Designing a minibinder for a DUF718 domain-containing protein

The surface our binder covers is mostly helical, with acidic side chains flanking a patch of alanine, threonine and proline. It belongs to a DUF718 domain-containing protein from Alphaproteobacteria, and the binder is 64 residues long.

Target sequence: MMAAMNIVRMRVKPEREAEWLRFHRERDIGDFEGMTSLRVIRIGEHEYMVLGEWISMEALAATRPTMIAALDDFRDMLEELAEGGAVTDPRSGEVVIERLP

Starting binder: NSYEDVKKLSIDELERRAEEAKERYFDFKANNPGASVAELAYYKSQWIYFKYAYRRRLREEAAQ

The predicted pose of the binder on its target:
């Protein structure tokens, strides 16, 4: 069984950034069955990636309704990304190489 | 897609759907000890989707 990740880039409205961070700090990741970690990284001014890891791609796919519902909770805190008016830029895939020290 | 109708549901209906989906998840889990994580995720996601929709509607109405 190969682990999988979902990586979502987004830009947060400056006036809503503290609220957006609080949302992610306080969210119950136990609601995502099969999720093994959630990380939020800052990659630029008001710009973040949310990185979720699941035990399998099948578990990730089955939690898509929950991911959509979670996005709806903070969608209005996000700015449109430049190229099409979308507010998130998601990518997901299987972990095909893992190296640990 | 299958969840677009939540905007048309009343707060009471959202709560009822969340509770019914919660019951289905725990019943499935109890009756299927060998269930895969993906199967558990499927049922749990049905519950959590309506739980979040209900919670979101409560916040929206409190703000009005």
């Amino acid at each position: 069984m190969m682990a999988a990740m979902n990586i979502v880039r987004m830009r947060v409205k400056p006036e809503r950034e503290a609220e957006w961070l609080r949302f992610h700090r306080e969210r119950d990741i136990g609601d995502f069955e099969g999720m093994t970690s959630l990380r939020v990284i800052r990659i630029g001014e008001h710009e973040y990636m949310v990185l979720g890891e699941w035990i399998s791609m099948e578990a990730l796919a089955a939690t898509r309704p929950t991911m959509i519902a979670a996005l709806d909770d903070f969608r209005d805190m996000l700015e449109e990304l430049a190229e099409g008016g979308a507010v998130t830029d998601p990518r997901s895939g299987e972990v095909v190489i893992e190296r640990l020290p | 897609n299958s969840y677009e109708d939540v905007k048309k549901l009343s707060i009471d209906e959202l709560e009822r759907r969340a509770e019914e989906a919660k019951e289905r998840y725990f019943d499935f889990k109890a009756n299927n000890p060998g269930a895969s994580v993906a199967e558990l995720a499927y049922y749990k996601s049905q519950w959590i989707y309506f739980k979040y929709a209900y919670r979101r509607r409560l916040r929206e109405e409190a703000a009005q």

All structures and binding changes here come from computation, not from experiments at the bench.

The binder starts out meeting the target with its second helix. At one end, binder V37, A38, L40 and A41 rest around target E33, I55 and E58. In the middle, binder S45, I48, Y49 and Y52 cover target D31 and the stretch from A62 to A70. Salt bridges join binder K44 to target E33, binder K51 to target D31, and binder R55, R56 and R59 to target D73. Swaps always refer to the binder, and each mutant is made from and compared with the best design so far, the incumbent.

1. Once A38Q+I48N+Y52K+R59G is made, the predicted interaction is severely undermined. No reliable pose emerges, so we reason from the old contacts. I48 lies against target D31 and T66, Y52 hydrogen-bonds to target D31 and covers A69 and A70, and R59 pairs with target D73. The swaps remove nonpolar surface and a salt bridge while enlarging A38 beside target E58; any of these could be costly.

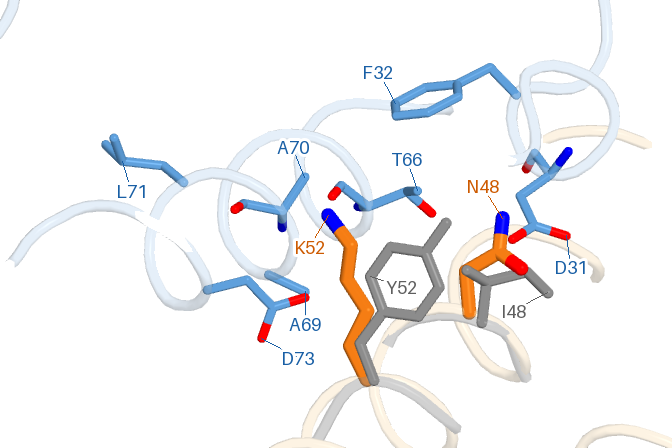
Y52K and I48N laid onto the earlier pose near target D31, T66 and A70, with old side chains gray, new ones orange and target residues blue. In every panel, a dashed line is a polar contact in that particular model; only those that persist from model to model count as bonds in the text.

2. Carrying Y3I+V37H+Y52R, the binder is predicted to be much weaker than the incumbent. Again its placement is uncertain. Y3 has no steady contact to lose at this stage, but V37 touches target E33 and I55, where histidine is larger and more polar. Arginine could pair with target D31, yet probably covers the alanines less well than the ring of Y52.

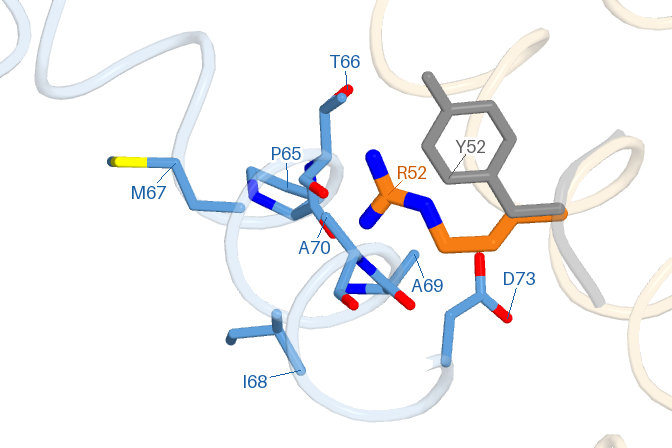
Y52R laid onto the earlier pose near target T66, A69, A70 and D73.

3. Mutant L14I+R17K+L58Q shows enhanced predicted binding and becomes the incumbent. None of these positions steadily touches the target, before or after. Elsewhere, binder K44 gains contact with target D31, the S45 backbone hydrogen-bonds to target T66, and Y49 shifts from target P65 to T66. Binder Y52 and R56 let go of target A69. The swaps may adjust how the helix sits, but we cannot credit any one of them.

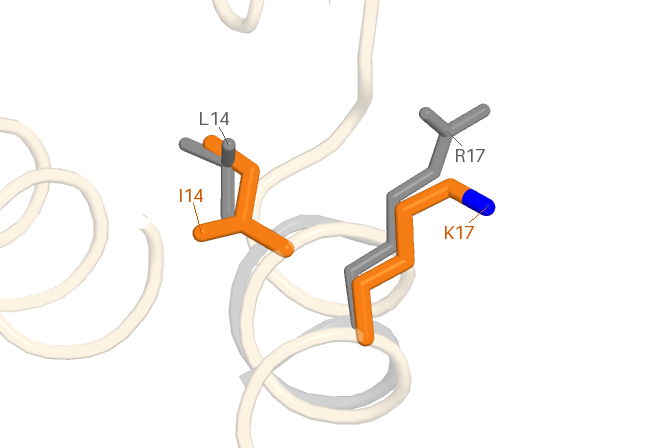
L14I and R17K, with no target residue close enough to draw.

4. If S2L+V6P+D12E+Y42F is made, predicted binding is better, and these swaps are carried forward too. Positions 2, 6 and 12 make no steady target contact, and F42 only grazes target A62, as the tyrosine did. Binder Y52 loses a contact with target F32. Proline may stiffen the opening loop, but the contacts do not explain the gain.

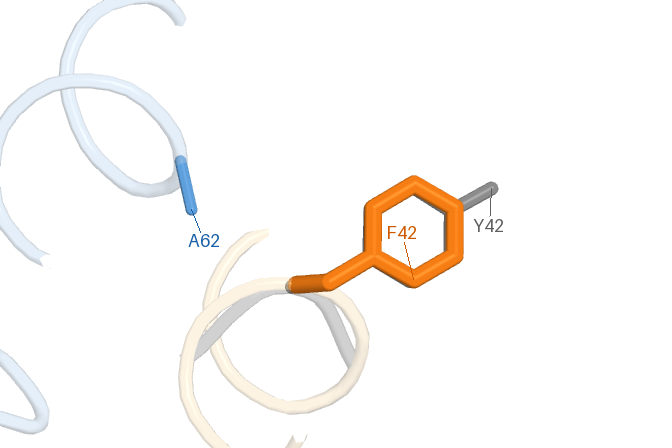
Y42F beside target A62.

5. With V37I+L40I+A41Q+K44R, the binder is expected to bind far more weakly than the incumbent. No dependable pose remains. All four original residues touch target E33; K44 also forms a salt bridge with it and hydrogen-bonds to the target G30 backbone. Arginine keeps the charge but changes the geometry, and glutamine needs much more room than alanine, so crowding is plausible.

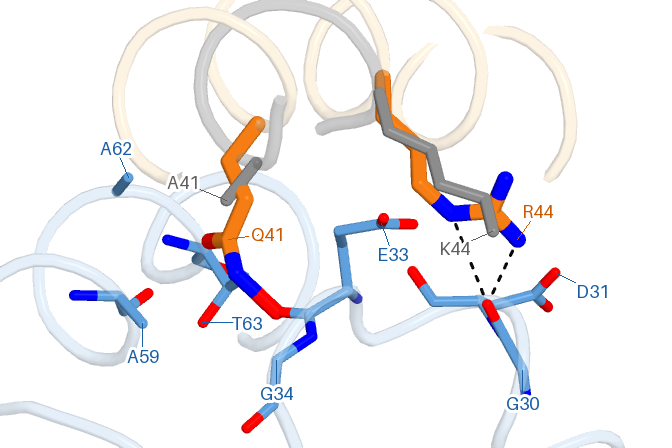
A41Q and K44R near target G30, E33 and A62.

6. Once Y3F+Y25H+I48S+R55Y is made, the modelled interaction is badly undermined. The complex cannot be placed with confidence. In the incumbent, Y3 now rests against target P65, and Y25 just brushes target E33. The more drastic changes lie on the second helix: serine cannot fill the space I48 occupies over target D31 and T66, and tyrosine cannot reproduce the R55 salt bridge to target D73.

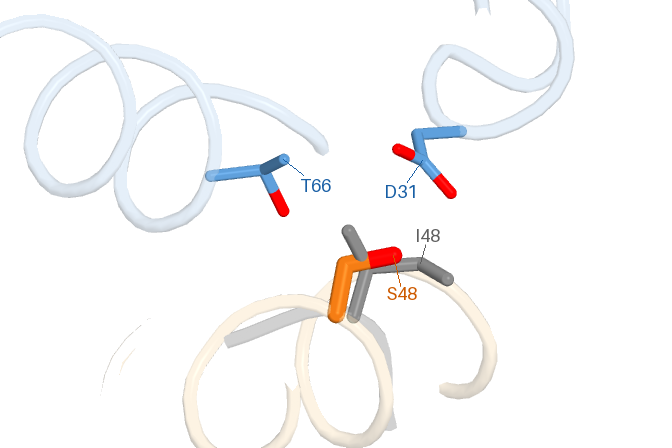
I48S beside target D31 and T66.

7. Carrying Y52H+R56Y+R59T, the binder is predicted to be far weaker than the incumbent. Here we have a pose to read. H52 gives up the hydrogen bond to target D31 and the contact with A70, only skimming D73. Y56 still touches target D72, but the salt bridges from positions 56 and 59 to target D73 are gone. The loss of these polar partners together probably accounts for the drop.

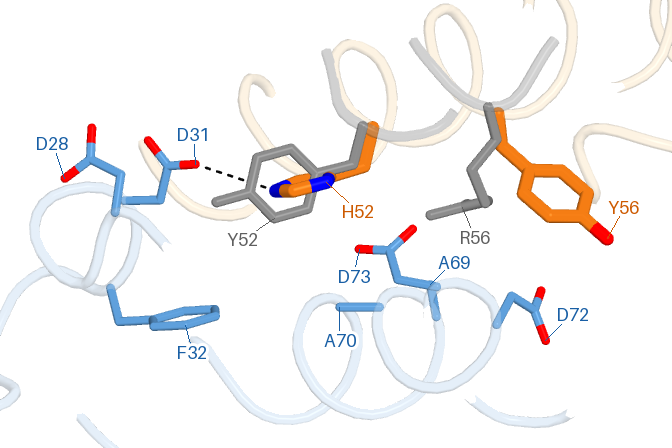
Y52H and R56Y near target D31, A70, D72 and D73.

8. Mutant L40Y+F42M+Y49R+Y52R has sharply diminished predicted binding. No credible pose is found. Y49 and Y52 ordinarily cover target T66, A69 and A70, a patch of small uncharged side chains that offers arginine little. Positive charge evidently does not guarantee a fit to this acidic target, although the added bulk of Y40 beside target E33 may also matter.

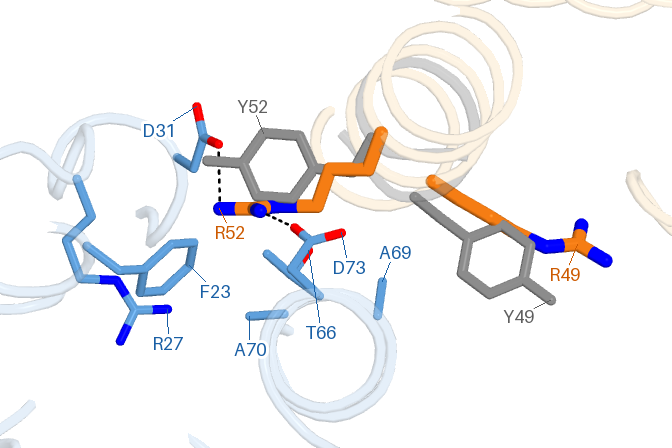
Y52R and Y49R near target D31, T66, A69 and A70.

9. If V37I+L40V+Y49K+Y52F is made, binding is likely to be much poorer. I37 extends its contacts to target E58 and A59, V40 still touches target E33, and binder A41 reaches target A62. F52 lies over target D31, T66, A69 and A70 but lacks the hydroxyl that bonded to D31. K49 has no steady partner, binder S45 loses hydrogen bonds to target A62 and T66, and binder Y3 leaves target P65. Extra packing apparently cannot repay these losses.

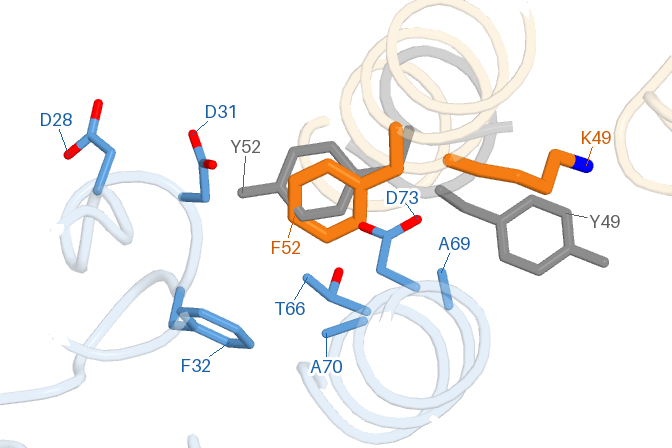
Y52F and Y49K near target D31, T66, A69 and A70.

10. With N1D+Y49W+R55K+Q58E, the binder is expected to bind more weakly than the incumbent. Positions 1 and 58 stay out of contact. W49 keeps target A69 but trades T66 for P65 and I68, and the binder S45 backbone loses its bond to target T66. K55 drops the salt bridge to target D73, while binder Y52 and R56 regain target A69. The larger ring may unsettle the middle of the interface, but the lost salt bridge is also a suspect.

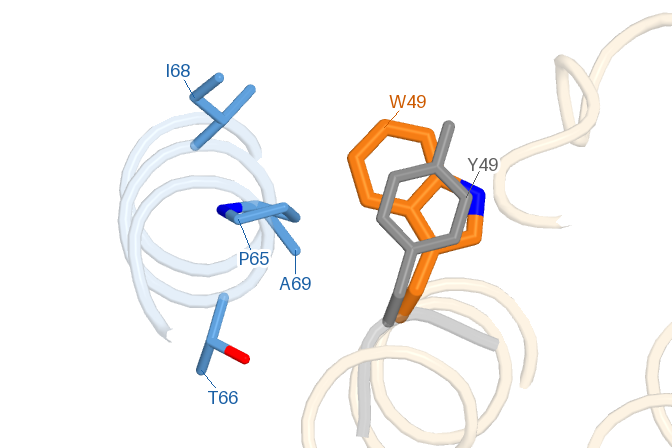
Y49W beside target P65, T66, I68 and A69.

11. Once N1D+S10T+E13Q+D27S is made, the predicted interaction is preserved at about the incumbent's level, and the incumbent stays. None of these positions holds a target contact in either form. Binder Y52 picks up target F32 with no evident benefit.

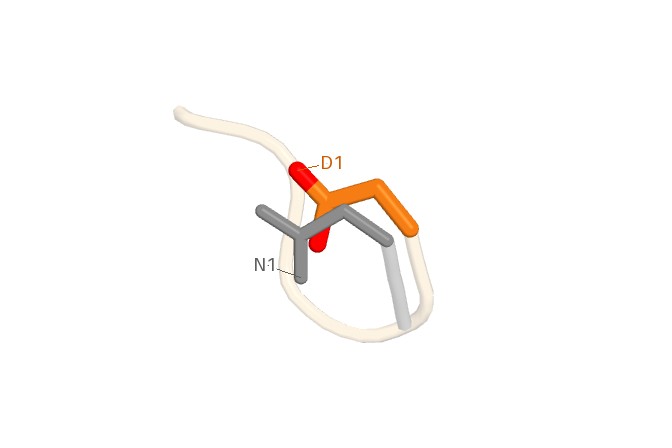
N1D, with no target residue close enough to draw.

12. Carrying Y3L+L40W+A41V+R55F, the binder is probably much weaker than the incumbent. Its pose is unresolved. Tryptophan and branched valine add bulk where L40 and A41 already meet target E33, which suggests a steric problem. The mutant also removes the ring that touches target P65 and puts a nonpolar group where R55 paired with target D73.

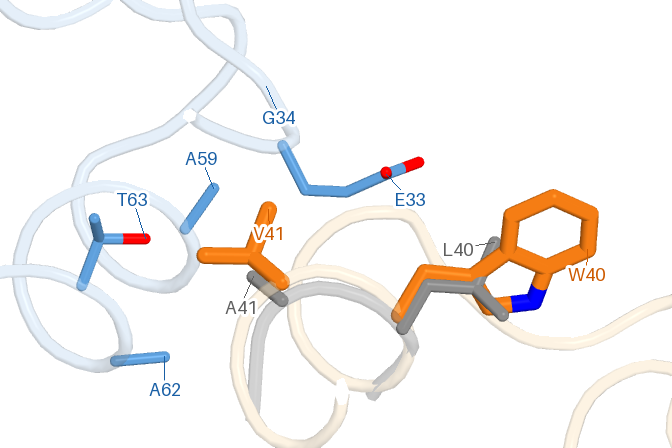
A41V and L40W laid onto the earlier pose near target E33, G34 and A62.

13. Mutant Y25F+A41V+Y52E+R59E shows greatly diminished predicted binding. We obtain no trustworthy pose. Glutamates replace a hydrogen-bond donor to target D31 and a salt-bridge partner of target D73, so repulsion is likely. Y25F alters only a marginal contact with target E33, while A41V again enlarges a small interface residue.

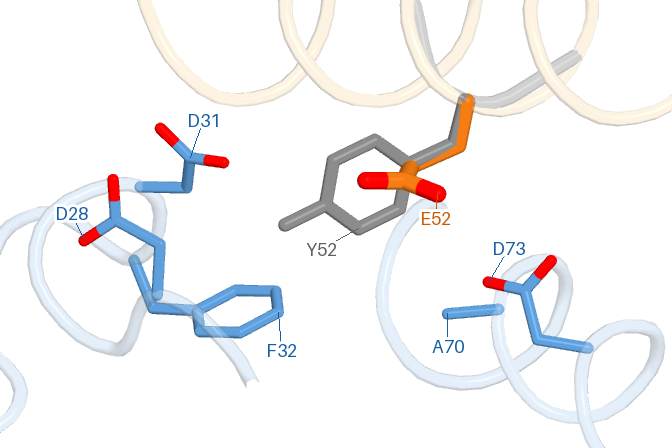
Y52E laid onto the earlier pose near target D31, F32, A70 and D73.

14. If Y25N+A38K+A41K+Y49F is made, binding is expected to be far poorer. The mutant has no well-defined placement. Lysines might seem suited to target E58 and E33, but the alanines they replace already touch those residues, so long side chains may not fit. The loss of the Y25 ring and the Y49 hydroxyl cannot be judged separately.

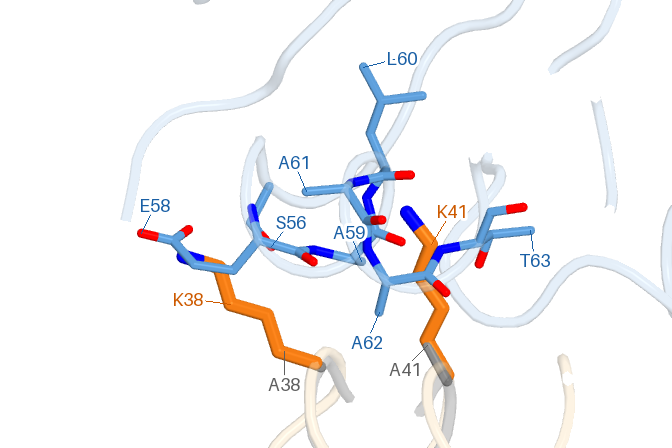
A41K and A38K laid onto the earlier pose near target E58, A59 and A62.

15. With N1D+E4P+S10T+R55K, the binder is predicted to bind about as strongly as the incumbent, which is kept. Positions 1, 4 and 10 remain out of contact. K55 again loses the salt bridge to target D73, while binder Y25 gains a hydrogen bond to target E33 and Y52 touches target F32. That bridge seems dispensable, perhaps because binder R56 and R59 remain or the new contacts compensate. Suspicion in mutant 10 therefore shifts toward Y49W or Q58E.

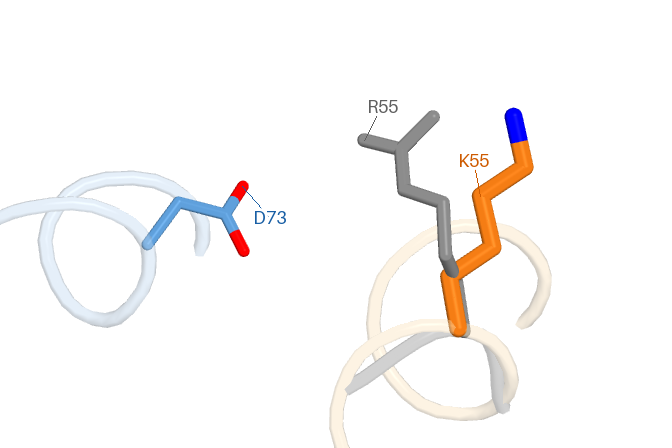
R55K beside target D73.

16. Once V37A+A38S+A41E+R56L is made, the predicted interaction is heavily undermined. No convincing pose survives. Alanine offers less surface to target I55, serine adds polarity beside target E58, and E41 would bring like charge next to target E33. Leucine also removes the R56 salt bridge to target D73, so both ends of the interface may suffer.

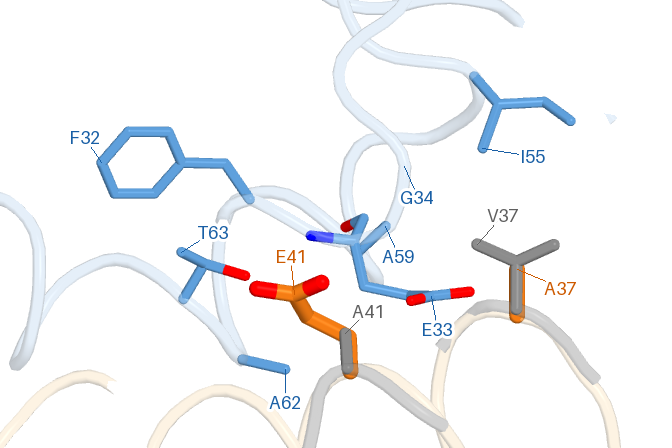
A41E and V37A laid onto the earlier pose near target E33, I55 and A62.

The best design overall is mutant 4, carrying S2L+V6P+D12E+L14I+R17K+Y42F+L58Q. It is predicted to bind far better than the start, with a confidently modelled interface, although none of its swapped residues makes substantial target contact.

Final binder: NLYEDPKKLSIEEIERKAEEAKERYFDFKANNPGASVAELAFYKSQWIYFKYAYRRRQREEAAQ

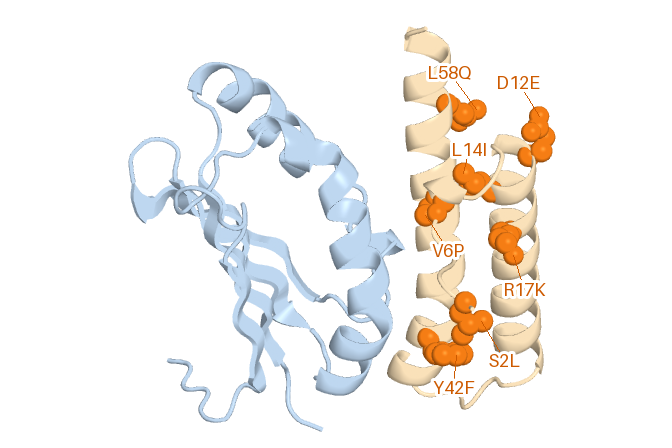
The final complex, with the target pale blue, the binder pale orange and side chains that differ from the start as orange spheres.

What does this target want? Since every mutant combines swaps, preferences at single positions remain inferences. The predictions favor keeping the second helix's contact face intact: compact nonpolar V37 and L40 and small A38 and A41 around target E33, I55 and E58; S45 hydrogen-bonding to target A62 and T66; and I48 and Y49 covering target T66 and its neighbors. At binder position 52 they favor tyrosine, whose ring covers target A70 while its hydroxyl bonds to target D31.

They also favor positive side chains where these already reach the target's acids: binder K44 at E33, K51 at D31, and R56 and R59 at D73, with lysine tolerated at 55. They disfavor larger residues at binder position 41, charges replacing the central tyrosines, small polar residues at 48, and acids facing acids. The predicted gains come from swaps outside the main contact face that leave this arrangement in place.